# Reading a minibinder's interface with a YwqK family antitoxin

Our starting design is an 82-residue helical minibinder that lays its second helix across the strands of its target, a bacterial YwqK family antitoxin.

Target sequence: MKINSLNKMYKIFIYLILFSLISCQNSVNVNDIKNIDNIAYHNNKVFTGIAVDTDQNENIRVKVSYKGGVKILTELFYPSGNIQSEWKYGTSQISVRRFYKSGKIESEETFDKKLVRNGQSKSYYKNGQLKRLWSFKNGVRDGLQKNYYGDGTLSDETETKDGIQNGFMRIYSRDGKLEKEVYYKNGIQVSI

Starting design: MKIAAKFLLKLAKKNGFQTSYDKEDFEVFFAVVQMLAFEYADENYEEDEDIDGYSEPLQELYYVIENDRYEELYEEVIKELK

A model of the two together, with the target as the first chain:
Amino acid sequence: MKINSLNKMYKIFIYLILFSLISCQNSVNVNDIKNIDNIAYHNNKVFTGIAVDTDQNENIRVKVSYKGGVKILTELFYPSGNIQSEWKYGTSQISVRRFYKSGKIESEETFDKKLVRNGQSKSYYKNGQLKRLWSFKNGVRDGLQKNYYGDGTLSDETETKDGIQNGFMRIYSRDGKLEKEVYYKNGIQVSI
Amino acid sequence: MKIAAKFLLKLAKKNGFQTSYDKEDFEVFFAVVQMLAFEYADENYEEDEDIDGYSEPLQELYYVIENDRYEELYEEVIKELK
């Protein structure tokens, strides 16, 4: 590792620490945030920090993180304080992770900036195994849709187009044996 | 979808959540609505039960969750906010 690389890494580490400290110190109520043209303000100033919302028992249930008035993260919490979901606001998409009360991942989803489902959707059993692997385009299922048994083996897979079965549908037994295969064209089963 | 939307708004108000966000921050509101839907479903689903025995709000939420119809629920919640 070059000396210049070590100095760069040290500076990056320092910036990460400072950013974290600044973020922890700027907590306000979501009711006090005013959004004008997608820029968040608090007391008429562009807001950097965390806005929170609580339930009637004063448990923090919502945290919204802003940098330069731009929303970058929303975190939602169970009443216990465990993370329930995480909404990351990218430049072209919104990525959402949800969690069981245990802290294990429940699902991973992608929306476009208009809050329309677009891209892959994964969900998981409580044991951590994949449950569903679905694809969306413009809010509807489009592409290959897979479902799994609780032991992680493939249960079924279906080709879709514009939300309609179009292509094969395959159903498997738990030992991986193909039990049924049919072909659809525009939602109508056709001859093999 | 209307029954589930009315129920979720009532639940949000009962829990003291902000249920009126300005138009520029509907993403947070959408996230809160989904959180409430998942939380209610998780608290009231029983794995071995027939869905036809559930209350109408729970049946509607079941269909939303299992079929990824959150956009429709969101639209209906907005209608109920007037």

The binder's Phe30, Ala31 and Gln34 gather around target Trp87, while its acidic residues pair with target Arg61, Lys71 and Lys101. Every structure and outcome here comes from computer prediction, with nothing measured in a laboratory. Each candidate makes one substitution in the template, meaning the best design so far.

## 1. p.Glu27Ile

Binder Glu27, in helix 2, forms a salt bridge with target Lys71 and touches Tyr89, Ile94 and Leu115. In your opinion, does p.Glu27Ile push predicted affinity up or down?

Neither direction, it seems, so the template stays. Isoleucine keeps only target Tyr89 and Leu115, where hydrophobic packing may offset the lost salt bridge.

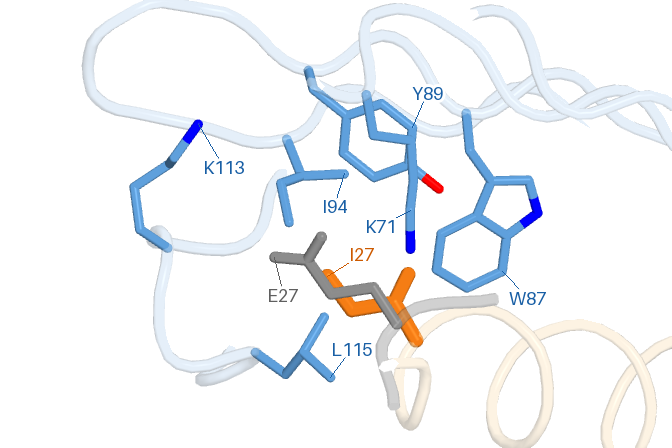
The site of p.Glu27Ile, with the old side chain gray, the new one orange, and target residues including Lys71, Tyr89 and Leu115 blue. Each close-up shows one of several predicted models, with close polar atoms joined by dashes; the text follows the consensus of the predictions, so the two can differ.

## 2. p.Asn15Lys

Binder Asn15, in helix 1, shares a backbone-to-backbone hydrogen bond with target Gln56. Does p.Asn15Lys favour predicted binding or disfavour it?

It favours it, and this candidate becomes the template. Lysine makes the same backbone bond, so local contacts do not explain the gain. Elsewhere, binder Glu24 picks up target Asn35, Asp37 and Asn38, while some other contacts disappear.

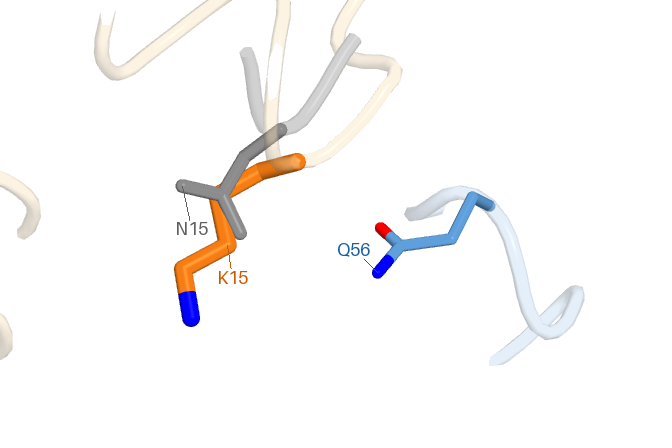
The substitution p.Asn15Lys beside target Gln56.

## 3. p.Glu27Lys

Binder Glu27 still pairs with target Lys71 and rests against Tyr89 and Leu115. Before I order p.Glu27Lys, tell me: is it expected to hurt binding?

Yes, predicted binding suffers badly, and we keep the template. The binder sits differently, with its lysine touching only target Leu115. Repulsion from target Lys71 is the likely cause.

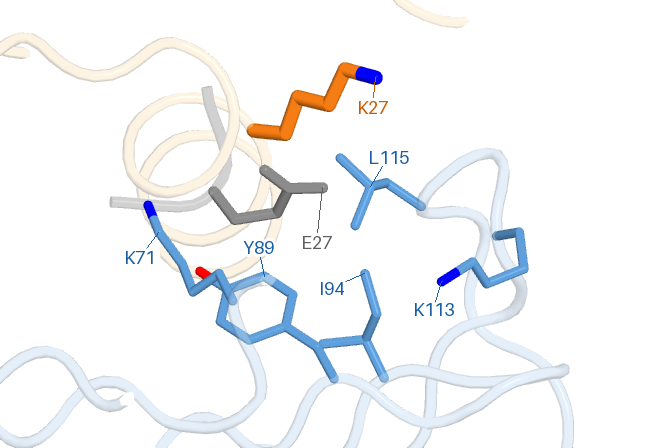
The substitution p.Glu27Lys with target Lys71, Tyr89 and Leu115.

## 4. p.Phe17Trp

Binder Phe17, in the loop after helix 1, leans on target Arg61. Would you say p.Phe17Trp moves computed affinity up or down?

Down, so phenylalanine stays. Tryptophan reaches target Val62 as well as Arg61, but neighbouring binder residues lose backbone hydrogen bonds with target Gln56 and Asp53. The larger ring probably displaces the loop.

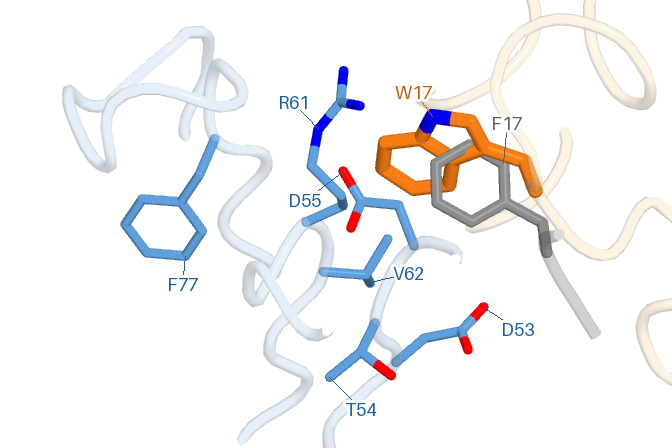
The substitution p.Phe17Trp with target Asp53, Arg61 and Val62.

## 5. p.Ala31Val

Binder Ala31, in helix 2, nestles against target Leu76 and Trp87. Does p.Ala31Val favour or disfavour modelled binding?

It strongly disfavours it, and alanine remains. The binder can no longer be placed reliably, leaving no new contacts to read. Presumably the branched side chain is too bulky where the helix lies so close to the target.

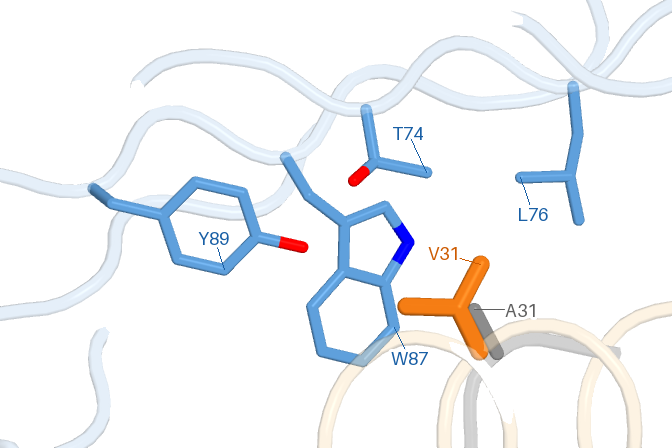
The substitution p.Ala31Val with target Leu76 and Trp87.

## 6. p.Glu27Asp

Return to binder Glu27, beside target Lys71, Tyr89 and Leu115. Before p.Glu27Asp goes on the order sheet, does it hurt predicted binding?

No, it actually helps, giving us a new template. Aspartate keeps those partners, adds a hydrogen bond to target Tyr89 and touches Trp87. The shorter side chain seems to position the same charge more suitably.

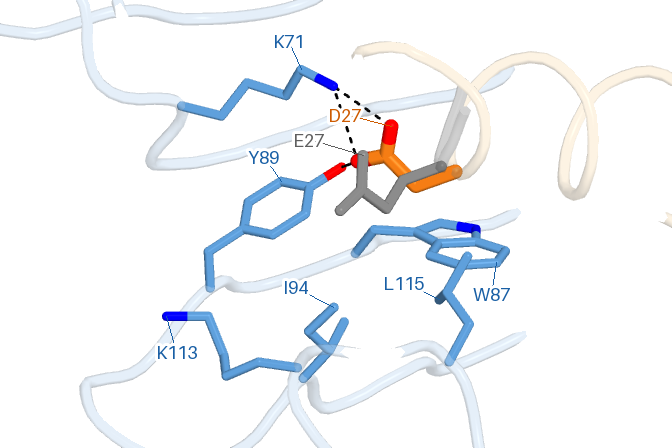
The substitution p.Glu27Asp among target Lys71, Trp87, Tyr89 and Leu115.

## 7. p.Asp25Arg

Binder Asp25, just before helix 2, hydrogen-bonds to target Asn35 and forms a salt bridge with Lys71. Which way do you think p.Asp25Arg pushes predicted affinity?

Down, and the template stands. Arginine trades both interactions for a hydrogen bond to the backbone of target Val30. A long, positive side chain probably fits poorly beside the target's lysine.

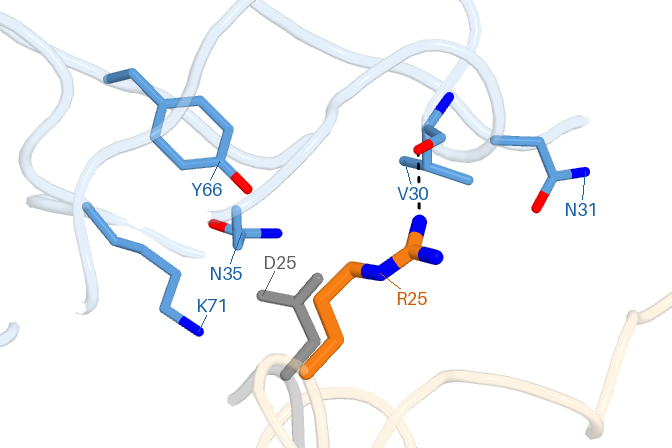
The substitution p.Asp25Arg with target Val30, Asn35 and Lys71.

## 8. p.Gln18Phe

The binder's loop residue Gln18 touches target Asn31 and hydrogen-bonds to it. Is computed binding favoured or disfavoured by p.Gln18Phe?

Neither, it seems, so we retain glutamine. Phenylalanine still lies against target Asn31, and a backbone hydrogen bond to target Asp53 may compensate for the bond it loses.

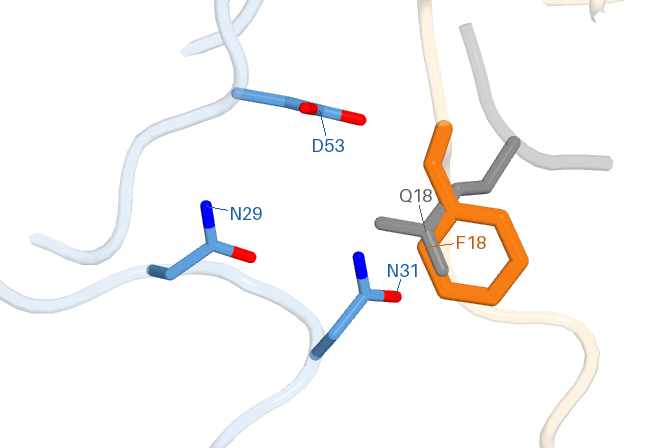
The substitution p.Gln18Phe near target Asn29, Asn31 and Asp53.

## 9. p.Asp27Ala

Binder Asp27 makes polar contacts with target Lys71 and Tyr89 and touches Trp87 and Leu115. Suppose I order p.Asp27Ala: should we expect it to hurt binding?

Yes, predicted binding suffers, and aspartate stays. Alanine still touches target Tyr89 and Leu115 but loses the salt bridge and hydrogen bond. Unlike isoleucine, it probably offers too little hydrophobic surface in return.

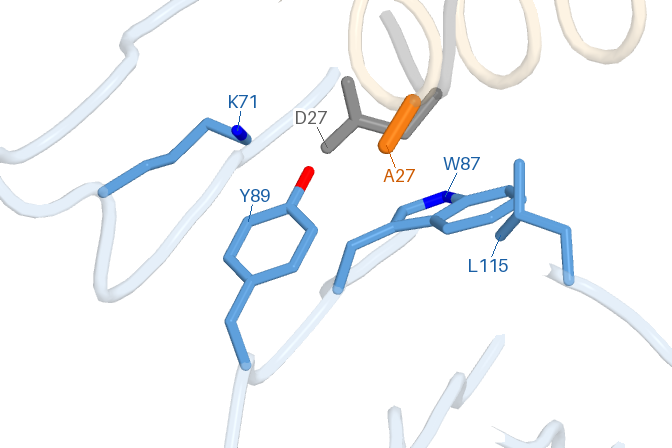
The substitution p.Asp27Ala among target Lys71, Trp87, Tyr89 and Leu115.

## 10. p.Lys15Gln

Binder Lys15 meets target Gln56 backbone to backbone. I'd welcome your opinion: does p.Lys15Gln raise or lower modelled affinity?

Apparently neither, and lysine carries forward. Glutamine preserves that bond and adds one to target Arg61. A positive charge therefore seems unnecessary here.

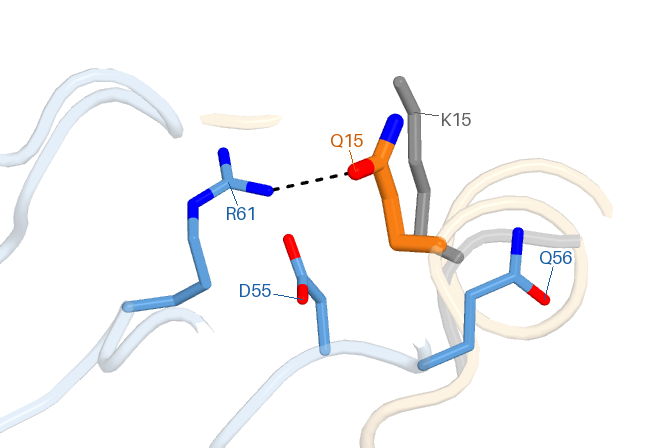
The substitution p.Lys15Gln near target Asp55, Gln56 and Arg61.

## 11. p.Lys14Asn

Next door in helix 1, binder Lys14 makes a backbone hydrogen bond to target Gln56. Does p.Lys14Asn work for predicted binding or against it?

Neither, it seems, and the template is unchanged. Asparagine only grazes target Gln56, suggesting that this bond contributes little.

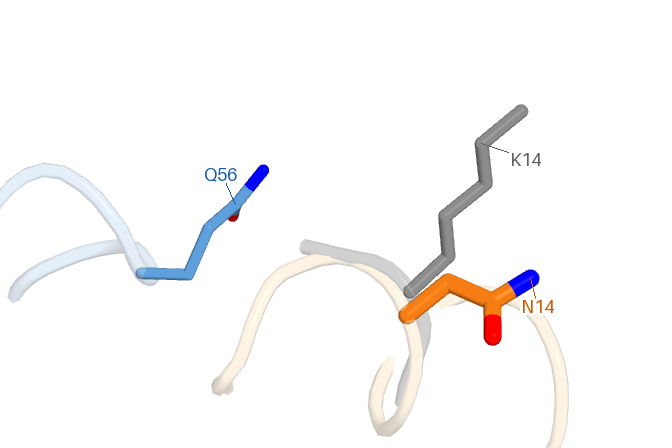
The substitution p.Lys14Asn beside target Gln56.

## 12. p.Phe26Glu

Binder Phe26, at the start of helix 2, rests on target Leu115. Before I write down p.Phe26Glu for ordering, does it harm predicted binding?

No, it helps greatly, and this candidate becomes the template. Glutamate still touches target Leu115. Binder Val28 gains target Val64, and binder Phe38 gains target Tyr100 and Glu106, though some salt bridges elsewhere are lost. An acid suits a helix's amino-terminal end, so it may help seat the whole helix; the local contact alone does not explain the gain.

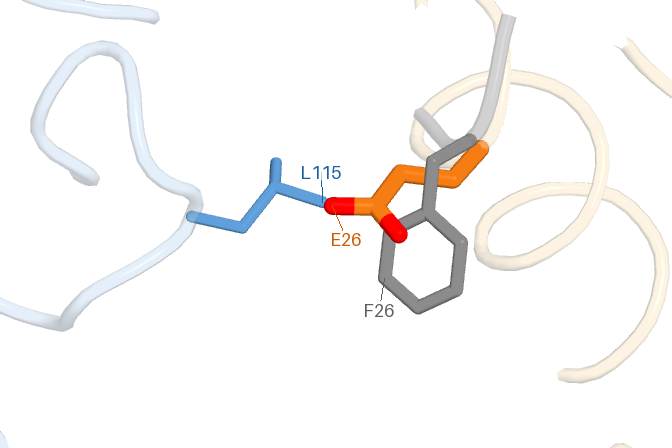
The substitution p.Phe26Glu beside target Leu115.

## 13. p.Asp25Asn

Binder Asp25 still engages target Asn35 and Lys71. Does p.Asp25Asn favour computed binding or disfavour it?

Neither, apparently, so aspartate remains. Asparagine touches target Asn35 and hydrogen-bonds to Lys71. Taken with the arginine result, this suggests that a short polar partner for the lysine suffices, even without negative charge.

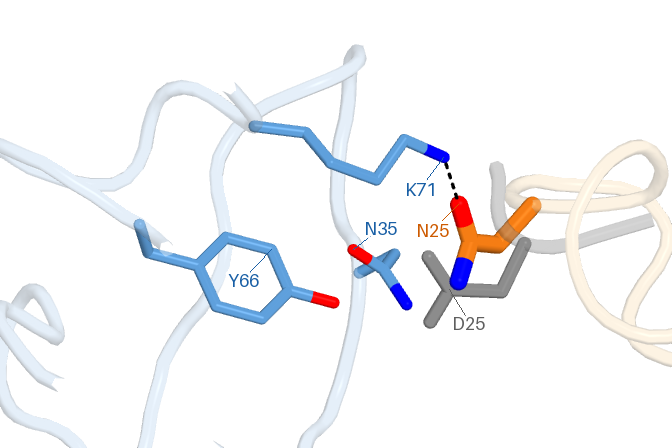
The substitution p.Asp25Asn with target Asn35, Tyr66 and Lys71.

## 14. p.Phe30Ala

Binder Phe30, in helix 2, lies against target Trp87 and Phe111. What is your view: does p.Phe30Ala send predicted affinity up or down?

Down, and we keep the ring. Alanine merely brushes target Leu115, and binder Phe38 loses target Tyr100 and Glu106. The aromatic cluster probably helps anchor the helix.

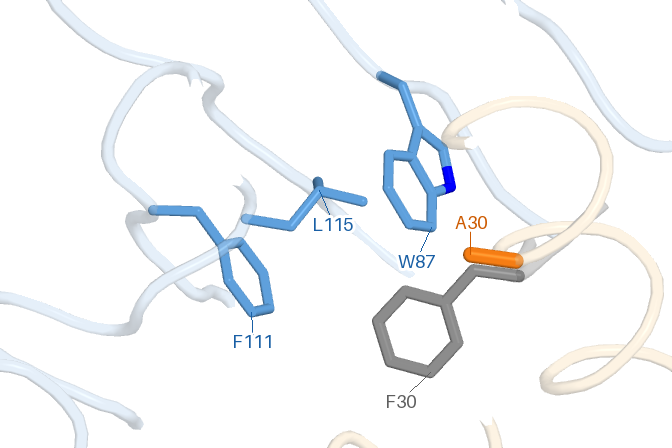
The substitution p.Phe30Ala with target Trp87, Phe111 and Leu115.

## 15. p.Ser20Asn

The binder's loop residue Ser20 has no lasting partner on the target. If I order p.Ser20Asn, is binding predicted to suffer?

No, it is essentially neutral, and the template holds. Asparagine finds no consistent partner either, which probably explains the indifference.

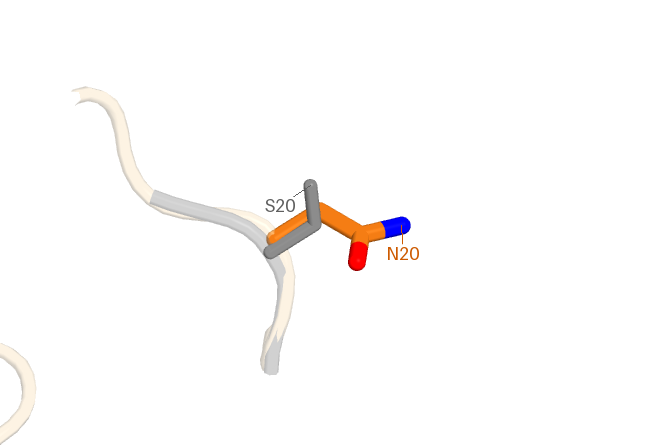
The substitution p.Ser20Asn, with no target residue near enough to draw.

## 16. p.Asp22Glu

In the same loop, binder Asp22 hydrogen-bonds to target Asn35. Would you expect p.Asp22Glu to push computed affinity up or down?

Neither direction, it seems, so aspartate stays. Glutamate keeps that bond and adds another to the same residue's backbone, a gain perhaps offset by its greater flexibility.

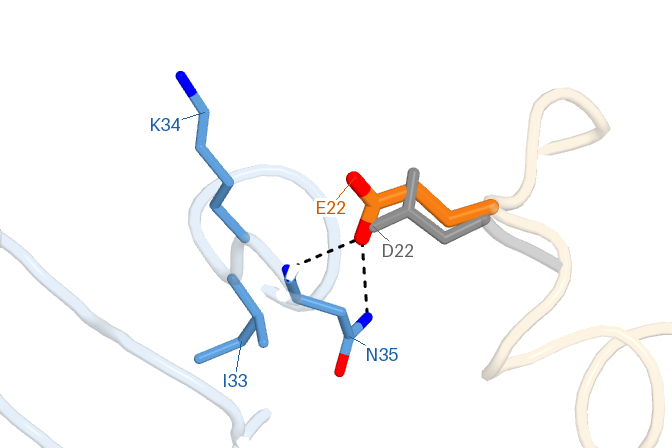
The substitution p.Asp22Glu near target Ile33, Lys34 and Asn35.

## What this target wants from a binder

The best design is candidate 12, carrying p.Asn15Lys/p.Phe26Glu/p.Glu27Asp. It ranks far above the start, and its interface is predicted with confidence.

Final design: MKIAAKFLLKLAKKKGFQTSYDKEDEDVFFAVVQMLAFEYADENYEEDEDIDGYSEPLQELYYVIENDRYEELYEEVIKELK

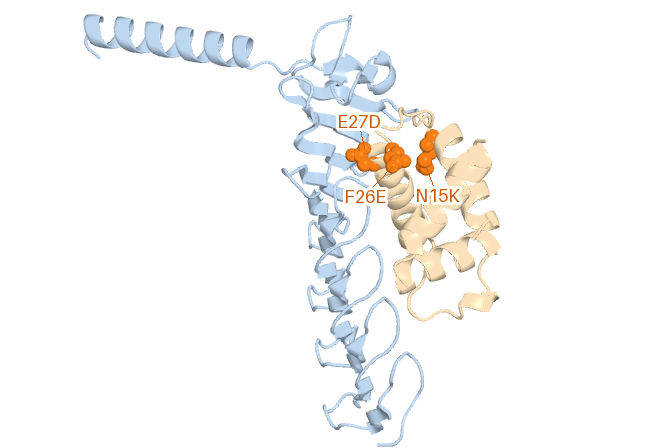
The whole final complex, with the target pale blue, the binder pale orange and side chains that differ from the start as orange spheres.

The predictions favour an interface carried by binder helix 2: a small Ala31 against target Leu76 and Trp87, an aromatic Phe30 against target Trp87 and Phe111, and a short, acidic Asp27 meeting target Lys71 and Tyr89. They strongly prefer glutamate to phenylalanine at binder position 26.

Outside that helix, they favour a short polar residue at binder position 25, phenylalanine at 17, and lysine or glutamine at 15. Binder positions 14, 18, 20 and 22 tolerate the substitutions tried. What the predictions disfavour in the binder is positive charge at 25 or 27, near target Lys71, extra bulk at 17 or 31, and trimming 27 or 30 to alanine.